The target is a DUF1829 domain-containing protein.

Target sequence: MKLKPNDFVDSYINWLKSKIILKEIKGFYEITTPFLDRHNDHLQIYAKQVGEKIILTDDGYVISDLLMSGCDISSPRRQNVLHTILNSLGVRLEGDAMIVDASVDNFPQKKHLLLQAMISVNDMFMMSQTRVASLFLEDVEHFLDFNDVRYTPSVQFNGKSGFAHSFDFVIPSSKKMPERLIKAINNPSREKAQTLLFSWNDIQEVRKRKTAMFVFVNDMDKSIRSDILGAFSEYGITTIAWTKREQFLDRLIA

Starting minibinder sequence: GRREIVRRLEEIMRIFVELMKITRPLMKKVPYGSDAGIILRGTFNFFKGSYRATDALKKWVEKNL

The predicted pose of the binder on its target:
């Protein structure tokens, strides 16, 4: 039996109806949706009707979740990203709360826009690997600047292989410490670790001065894998866990 | 000194995040507009506000001391 086009729509709409849970308490509507956040919890939206106007909000859920996950969005750059997303969807902030004004006639579209904003903000700060890596590099840079560490950013050296290798920061040598090459890796994989190990070995053979290798790793959400730590240690790479970065500060300042 | 003050403030901030993490599942177990919901949201918001106040103090210390 062949499905008709309306069977696809009806099946989906019937599924949505069966998964949306609405509760009303003291003039507020709590709407549980079938959409999941990154914790596998159902996304909830809250509504209040005032006259002919319906006010929809996440009550600050997304921004609070980012904060609880170690994603500080208070910086001007991160605020600009946030407001760019929200403005493109017609969503405003009151404090941490995402808010959309709706009418009875446009309620479905406005509810959908609010859900899209909630998902888009979370994806931008938590799920995009390129964005998350860029944010971690900015955190490391701020830490070095704030503590008056002298460095040259974005340095490239050719290795013995003829390949060019990029390092995020280089700290010049002093009487107390050698030149220090620094890489920031938000979430090291086996492949990223192997690439860094090759870069370090390839550079060591051609640099004519004493050089040390440090890697910042973001351990705010997850512990660093022990096999990666072991590999770095075996090749003489010092791992700086982000949560313990202060313990290494004297070696960075010197 | 300055670095020790900053380290202690960051530890306090982590404690407030843990308190938020304890409170949020409890908020989901009660209806949003209920008396229990109001108390739990108030408690959660107090921890969040305390986190932000501590962060503001930390940033002031980092810049000025």
């Amino acid at each position: 039996m062949k499905l008709k086009p309306n069977d696809f729509v009806d099946s989906y709409i019937n599924w949505l109806k069966s998964k949306i849970i609405l509760k009303e308490i003291k003039g507020f509507y709590e709407i549980t949706t079938p959409f999941l956040d990154r914790h596998n919890d159902h996304l909830q939206i809250y509504a209040k009707q005032v006259g002919e106007k319906i006010i929809l909000t996440d009550d600050g859920y997304v921004i609070s979740d980012l904060l609880m996950s170690g994603c500080d969005i208070s910086s001007p750059r991160r605020q600009n990203v946030l407001h760019t997303i929200l403005n493109s969807l017609g969503v405003r902030l009151e404090g941490d709360a995402m808010i959309v004004d709706a009418s009875v006639d446009n309620f479905p579209q406005k509810k959908h826009l609010l859900l899209q904003a909630m998902i888009s903000v979370n994806d931008m700060f938590m799920m995009s690997q390129t964005r998350v890596a860029s944010l971690f590099l900015e955190d490391v840079e701020h830490f070095l600047d704030f503590n008056d560490v002298r460095y040259t950013p974005s340095v490239q050296f050719n290795g013995k292989s003829g390949f060019a290798h990029s390092f995020d920061f280089v700290i010049p040598s002093s009487k107390k410490m050698p030149e220090r090459l620094i890489k920031a890796i938000n979430n090291p994989s086996r492949e990223k670790a192997q690439t860094l190990l090759f870069s370090w070995n390839d550079i060591q053979e051609v640099r004519k001065r004493k050089t040390a290798m440090f890697v910042f790793v973001n351990d705010m959400d997850k512990s660093i894998r022990s096999d990666i730590l072991g590999a770095f240690s075996e090749y003489g790479i010092t791992t700086i866990a982000w949560t313990k970065r202060e313990q290494f500060l004297d070696r960075l300042i010197a | 000194g300055r670095r020790e003050i900053v380290r202690r403030l960051e530890e306090i901030m982590r404690i407030f995040v843990e308190l938020m993490k304890i409170t949020r599942p409890l908020m989901k177990k009660v209806p949003y507009g209920s008396d229990a919901g109001i108390i739990l949201r108030g408690t959660f918001n107090f921890f969040k506000g305390s986190y932000r106040a501590t962060d503001a103090l930390k940033k002031w210390v980092e810049k000025n001391l």

All structures and outcomes here are computed predictions, and none has been measured.

## Trial 1

Problem: The starting design is the first template, meaning the best design so far. What does R52->N in its second helix do?

Solution: The replacement is predicted to be deleterious and is dropped. Binder R52 forms a salt bridge with target D96, whereas N52 only grazes target D96 and L67. Asparagine probably lacks the reach and charge to pair with that acid.

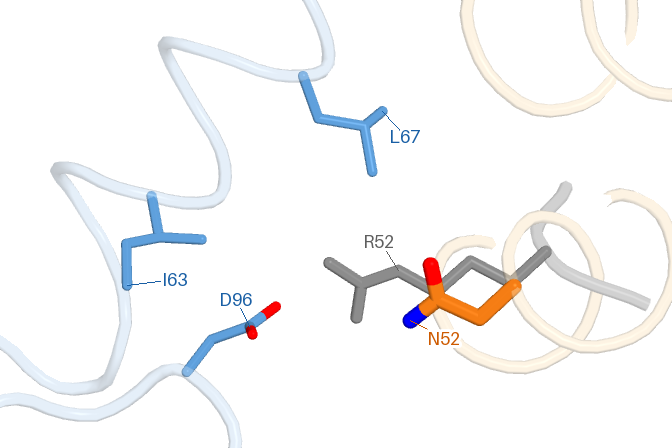
R52->N, with the old side chain gray, the new one orange, and target I63, L67 and D96 blue. The close-ups each come from a single predicted structure, whose polar contacts are dashed; some don't hold up in repeat predictions, and the text doesn't count them.

## Trial 2

Problem: How does R2->V/E10->N/G33->V/R52->H, spanning both helices and their connecting loop, compare?

Solution: It underperforms in silico, so the template stays. In the template, R2 rests on target F146, G33 skims target I25 and K26, and E10 and R52 form salt bridges with target R245 and D96, respectively. The variant cannot be placed reliably, leaving its contacts unknown.

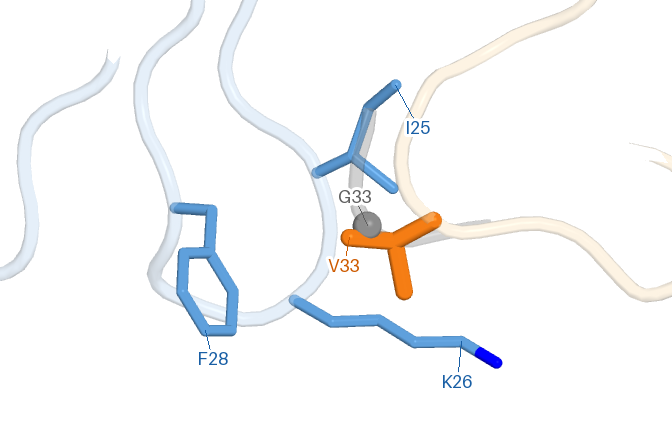
G33->V beside target I25, K26 and F28.

## Trial 3

Problem: What follows from R52->I/E62->R in helix 2?

Solution: The pair is predicted to be deleterious and is discarded. Binder position 62 stays against target F146 despite its charge reversal, while I52 makes no lasting contact. The lost bridge to target D96 is the likelier cause.

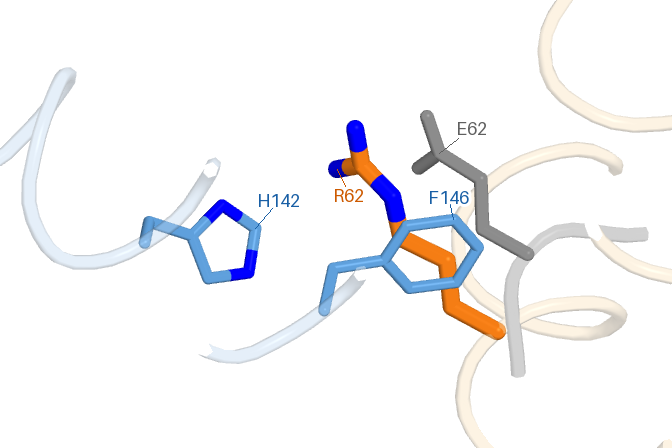
E62->R with target H142 and F146.

## Trial 4

Problem: How does V6->I/K28->R/Y32->W/G33->N, in helix 1 and the loop, fare?

Solution: It outperforms in silico and becomes the template. The larger I6 reaches target F146. Binder N33 hydrogen-bonds to the backbone of target I25 and lies against I25 and F28, while binder P31 gains target K23.

W32 preserves the tyrosine's contacts with target F28, E30, Y46 and D59, including both hydrogen bonds. Binder R28 still touches target D41 but loses lysine's salt bridge there and its hydrogen bond to target Y61. The added contacts plausibly outweigh these losses, though no single replacement can be credited.

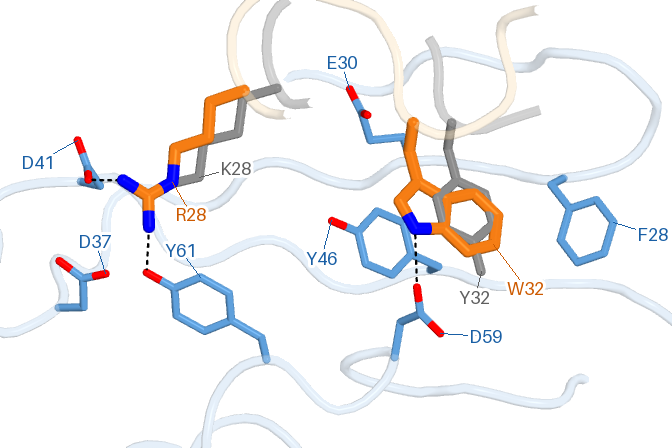
Y32->W/K28->R among target F28, E30, D37, D41, Y46, D59 and Y61.

## Trial 5

Problem: What happens with K21->V/R24->N/W32->H/S34->F, also in helix 1 and the loop?

Solution: This set is predicted to be strongly deleterious and is rejected. In the template, K21 and R24 lie against target M68, R24 also engages target Y61 and D65, W32 sits among target F28, E30, Y46 and D59, and S34 brushes target I25. Shrinking three interface side chains may remove too much, but the variant has no dependable modelled position to show this.

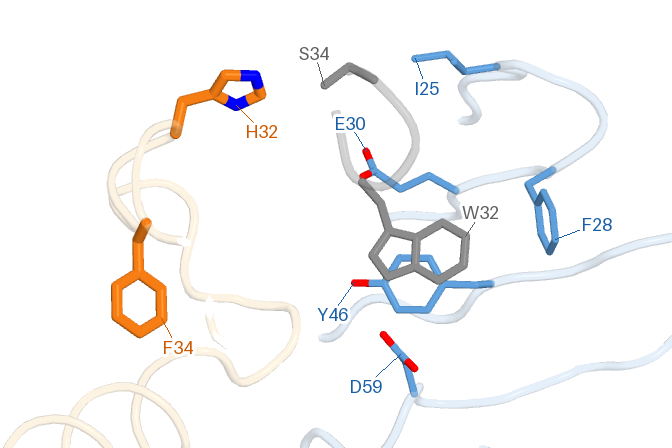
W32->H/S34->F overlaid on the earlier design's pose, with target I25, F28, E30, Y46 and D59.

## Trial 6

Problem: What is the effect of K21->R in helix 1?

Solution: It is predicted to be neutral, so K21 remains. Both long, basic side chains lean on target M68. Arginine adds a hydrogen bond to that residue's backbone, while binder P31 loses target K23.

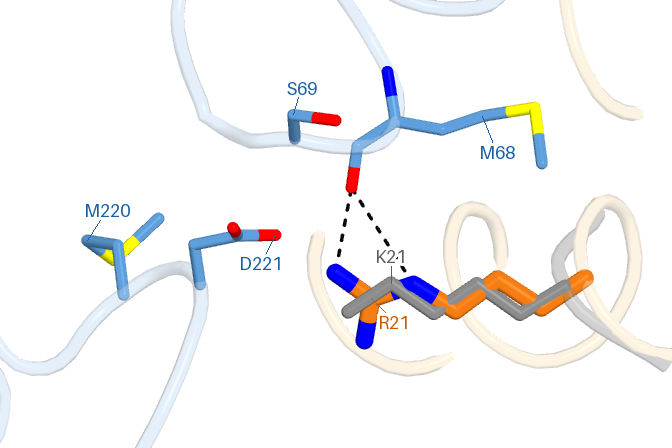
K21->R near target M68, S69, M220 and D221.

## Trial 7

Problem: How does M20->L/K21->V/R28->A/D55->N, across both helices, perform?

Solution: It underperforms by a wide margin in silico and is set aside. The template's M20 covers target L67 and M68, K21 meets target M68, and R28 meets target D41. Neutralizing binder D55 might ease repulsion from target D72, but the variant's placement is too uncertain to read. K21->V recurs from trial 5, making it a suspect, though it is never tested alone.

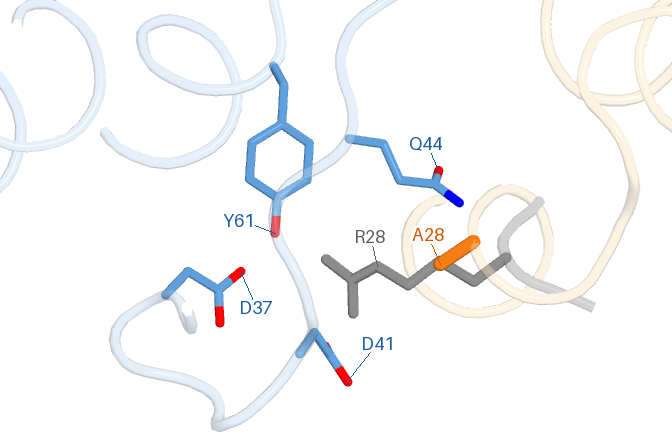
R28->A superimposed on the earlier design's pose, with target D37, D41, Q44 and Y61.

## Trial 8

Problem: What does P25->R in helix 1 do?

Solution: The replacement is predicted to be beneficial and joins the template. Neither residue touches the target consistently, so contacts do not explain the gain. Proline lacks the backbone NH used in helical hydrogen bonds, so removing it may steady the helix.

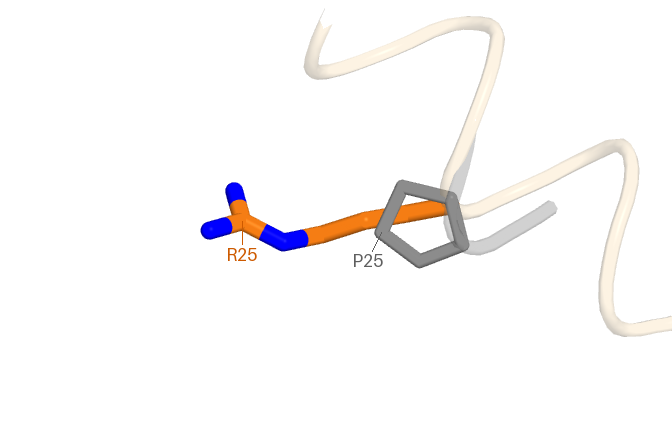
P25->R, with no target residue near enough to draw.

## Trial 9

Problem: How does K21->R/E62->Y, one replacement per helix, compare?

Solution: It performs about equally in silico, and the template stands. Binder R21 again bonds to the backbone of target M68, and Y62 rests on target F146 as glutamate does. An aromatic partner for F146 seems to add little.

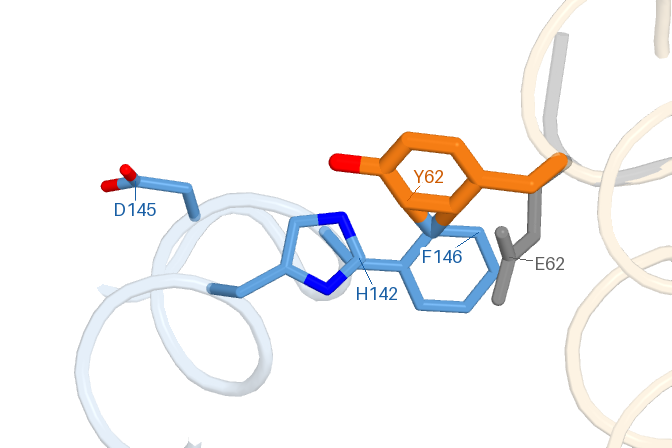
E62->Y beside target H142, D145 and F146.

## Trial 10

Problem: What comes of V17->M/F44->Y/K48->M/E62->K in the two helices?

Solution: It underperforms heavily in silico and is abandoned. Binder M17 adds target L67 to its M68 contact, Y44 gains a hydrogen bond to target S64, and K62 keeps target F146. However, M48 gives up lysine's hydrogen bond to S64 and salt bridge with target D96. Binder R2 also leaves F146, and binder M20 and R52 leave L67. Losing the charge at 48 is a plausible cause, but it is not isolated.

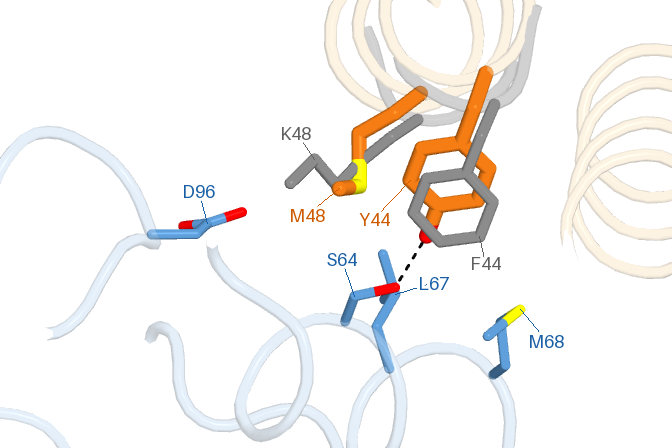
F44->Y/K48->M with target S64, L67, M68 and D96.

## Trial 11

Problem: What if E10->L/E62->I turns an acid in each helix hydrophobic?

Solution: The pair is predicted to be neutral and is not adopted. Binder L10 loses the salt bridge with target R245, while I62 maintains contact with target F146. That bridge appears dispensable, unless I62 compensates.

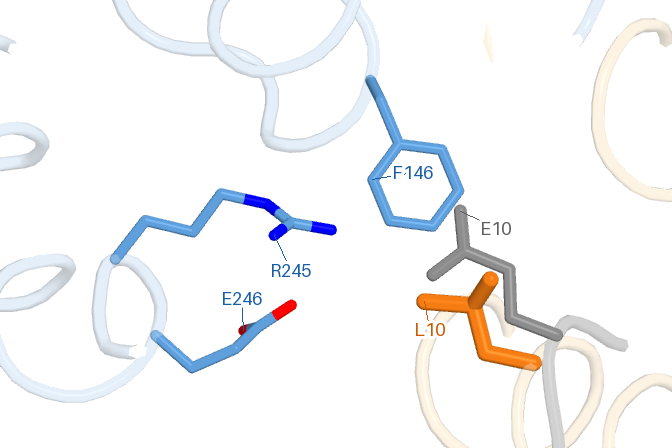
E10->L near target F146, R245 and E246.

## Trial 12

Problem: How does R52->Y in helix 2 fare?

Solution: Tyrosine underperforms in silico, so arginine stays. A hydrogen bond replaces the salt bridge with target D96, and packing against target L67 disappears. Elsewhere, binder K21 gains a backbone bond to target M68, and binder R2 loses target F146. A neutral donor seems a poor substitute for positive charge here.

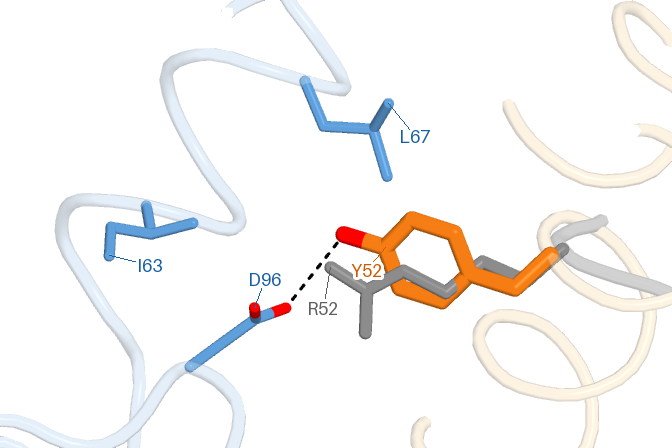
R52->Y with target I63, L67 and D96.

## Trial 13

Problem: What happens when W32->Y/N33->G restores the original loop?

Solution: The reversal is predicted to be deleterious, and the template holds. Binder Y32 makes the same contacts as tryptophan, but G33 loses the backbone bond to target I25 and only skims target I25, K26 and F28. The pair therefore matters, perhaps through asparagine's bond or because glycine loosens the loop.

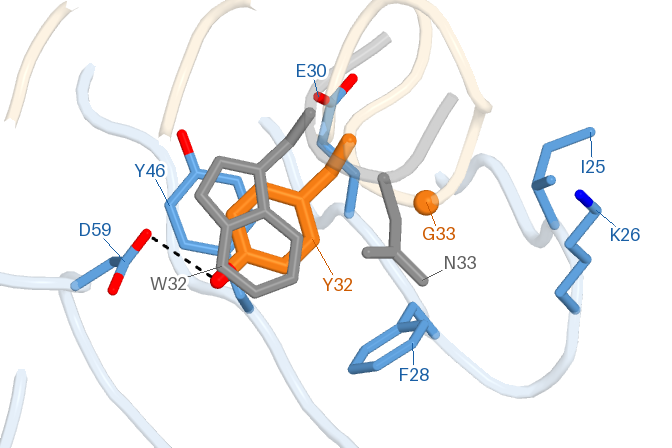
W32->Y/N33->G among target I25, K26, F28, E30, Y46 and D59.

## Trial 14

Problem: How does I6->V/R24->Q/W32->Y/N33->G, which also alters helix 1, compare?

Solution: It underperforms in silico and is not kept. Binder V6 and Q24 retain contact with target F146 and Y61, respectively. G33 again loses its hold on target I25, and Y32 now lacks the backbone hydrogen bond to target E30. Given trial 13, the loop alone could account for the decline.

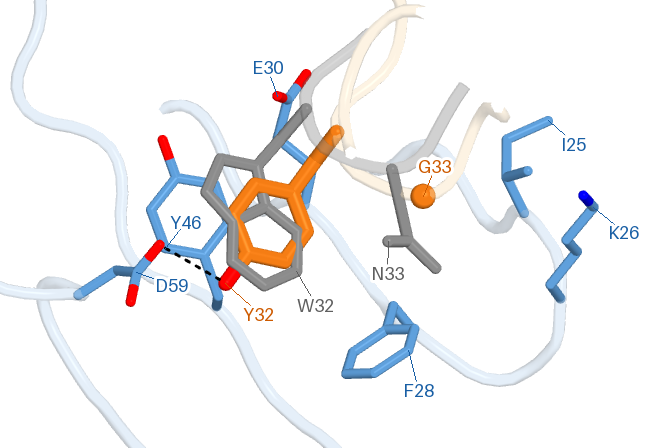
The W32->Y/N33->G portion of this variant, with target I25, K26, F28, E30, Y46 and D59.

## Trial 15

Problem: What does V17->I/M27->R in helix 1 do?

Solution: This pair is predicted to be beneficial and enters the template. Binder I17 presents a larger hydrophobic group to target M68, and R27 hydrogen-bonds to target Q44 where methionine has no stable contact. Target L67 trades binder M20 and R52 for K48, and binder R28 leaves target D41. Either replacement could supply the gain.

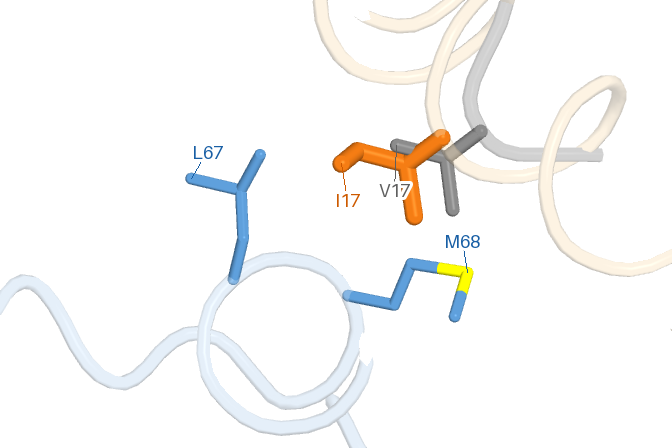
V17->I beside target L67 and M68.

## Trial 16

Problem: What results from R3->I/R14->Y/Y51->F/R52->F across both helices?

Solution: The variant underperforms in silico, leaving the template unchanged. Binder I3 loses arginine's contact with target L249 and salt bridge with target D250, and Y14 loses a glancing contact with target T243. Binder F51 keeps target L67, which F52 and I17 now also touch, but position 52 no longer bridges to target D96. The extra hydrophobic contact probably cannot repay two lost salt bridges.

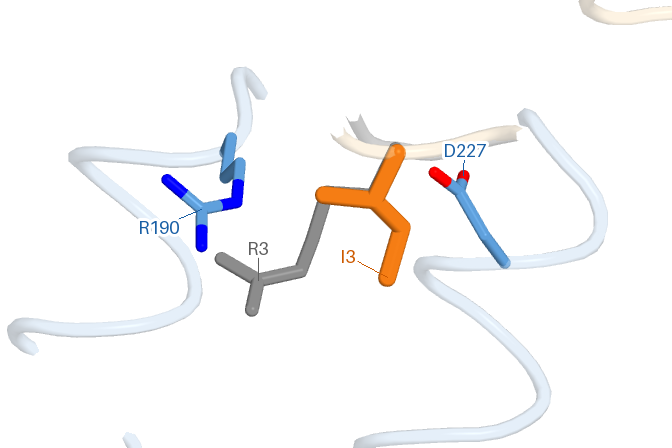
R3->I with the old binder overlaid on the new pose, showing target R190 and D227.

## The resulting design

The best design comes from trial 15 and far outperforms the start in silico. It carries V6->I/V17->I/P25->R/M27->R/K28->R/Y32->W/G33->N.

Final sequence: GRREIIRRLEEIMRIFIELMKITRRLRRKVPWNSDAGIILRGTFNFFKGSYRATDALKKWVEKNL

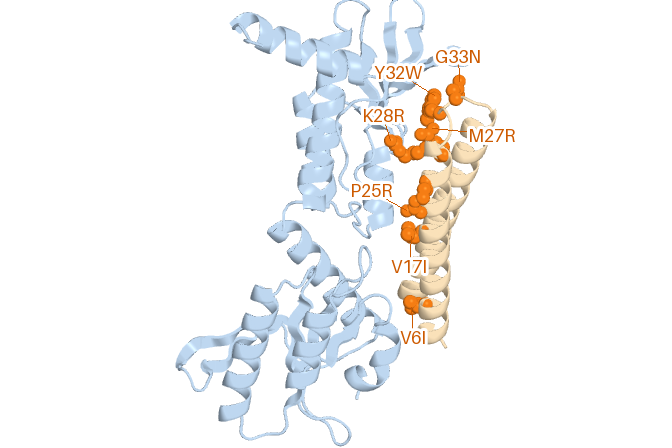
The final complex, with the target pale blue, the binder pale orange and side chains that differ from the start as orange spheres.

The predictions favor a binder that covers target L67 and M68 with hydrophobic side chains, here I17, M20, F44 and Y51. Around them, long basic residues meet target acids: binder K48 and R52 pair with D96, R24 with D65, R41 with D59, and R3 with D250. In the loop, the favored pair is W32, against target F28, E30, Y46 and D59, and N33, bonded to the backbone of target I25. Arginine is preferred to proline at binder position 25, and R27, reaching target Q44, is favored together with I17.

Binder positions 10 and 62 appear tolerant, and 21 accepts lysine or arginine. The predictions argue most directly against removing the charge at 52 or restoring the original loop. Combined replacements also suggest avoiding an uncharged residue at 48 and shortening several of the contacting side chains at 21, 24, 28 and 32 at once.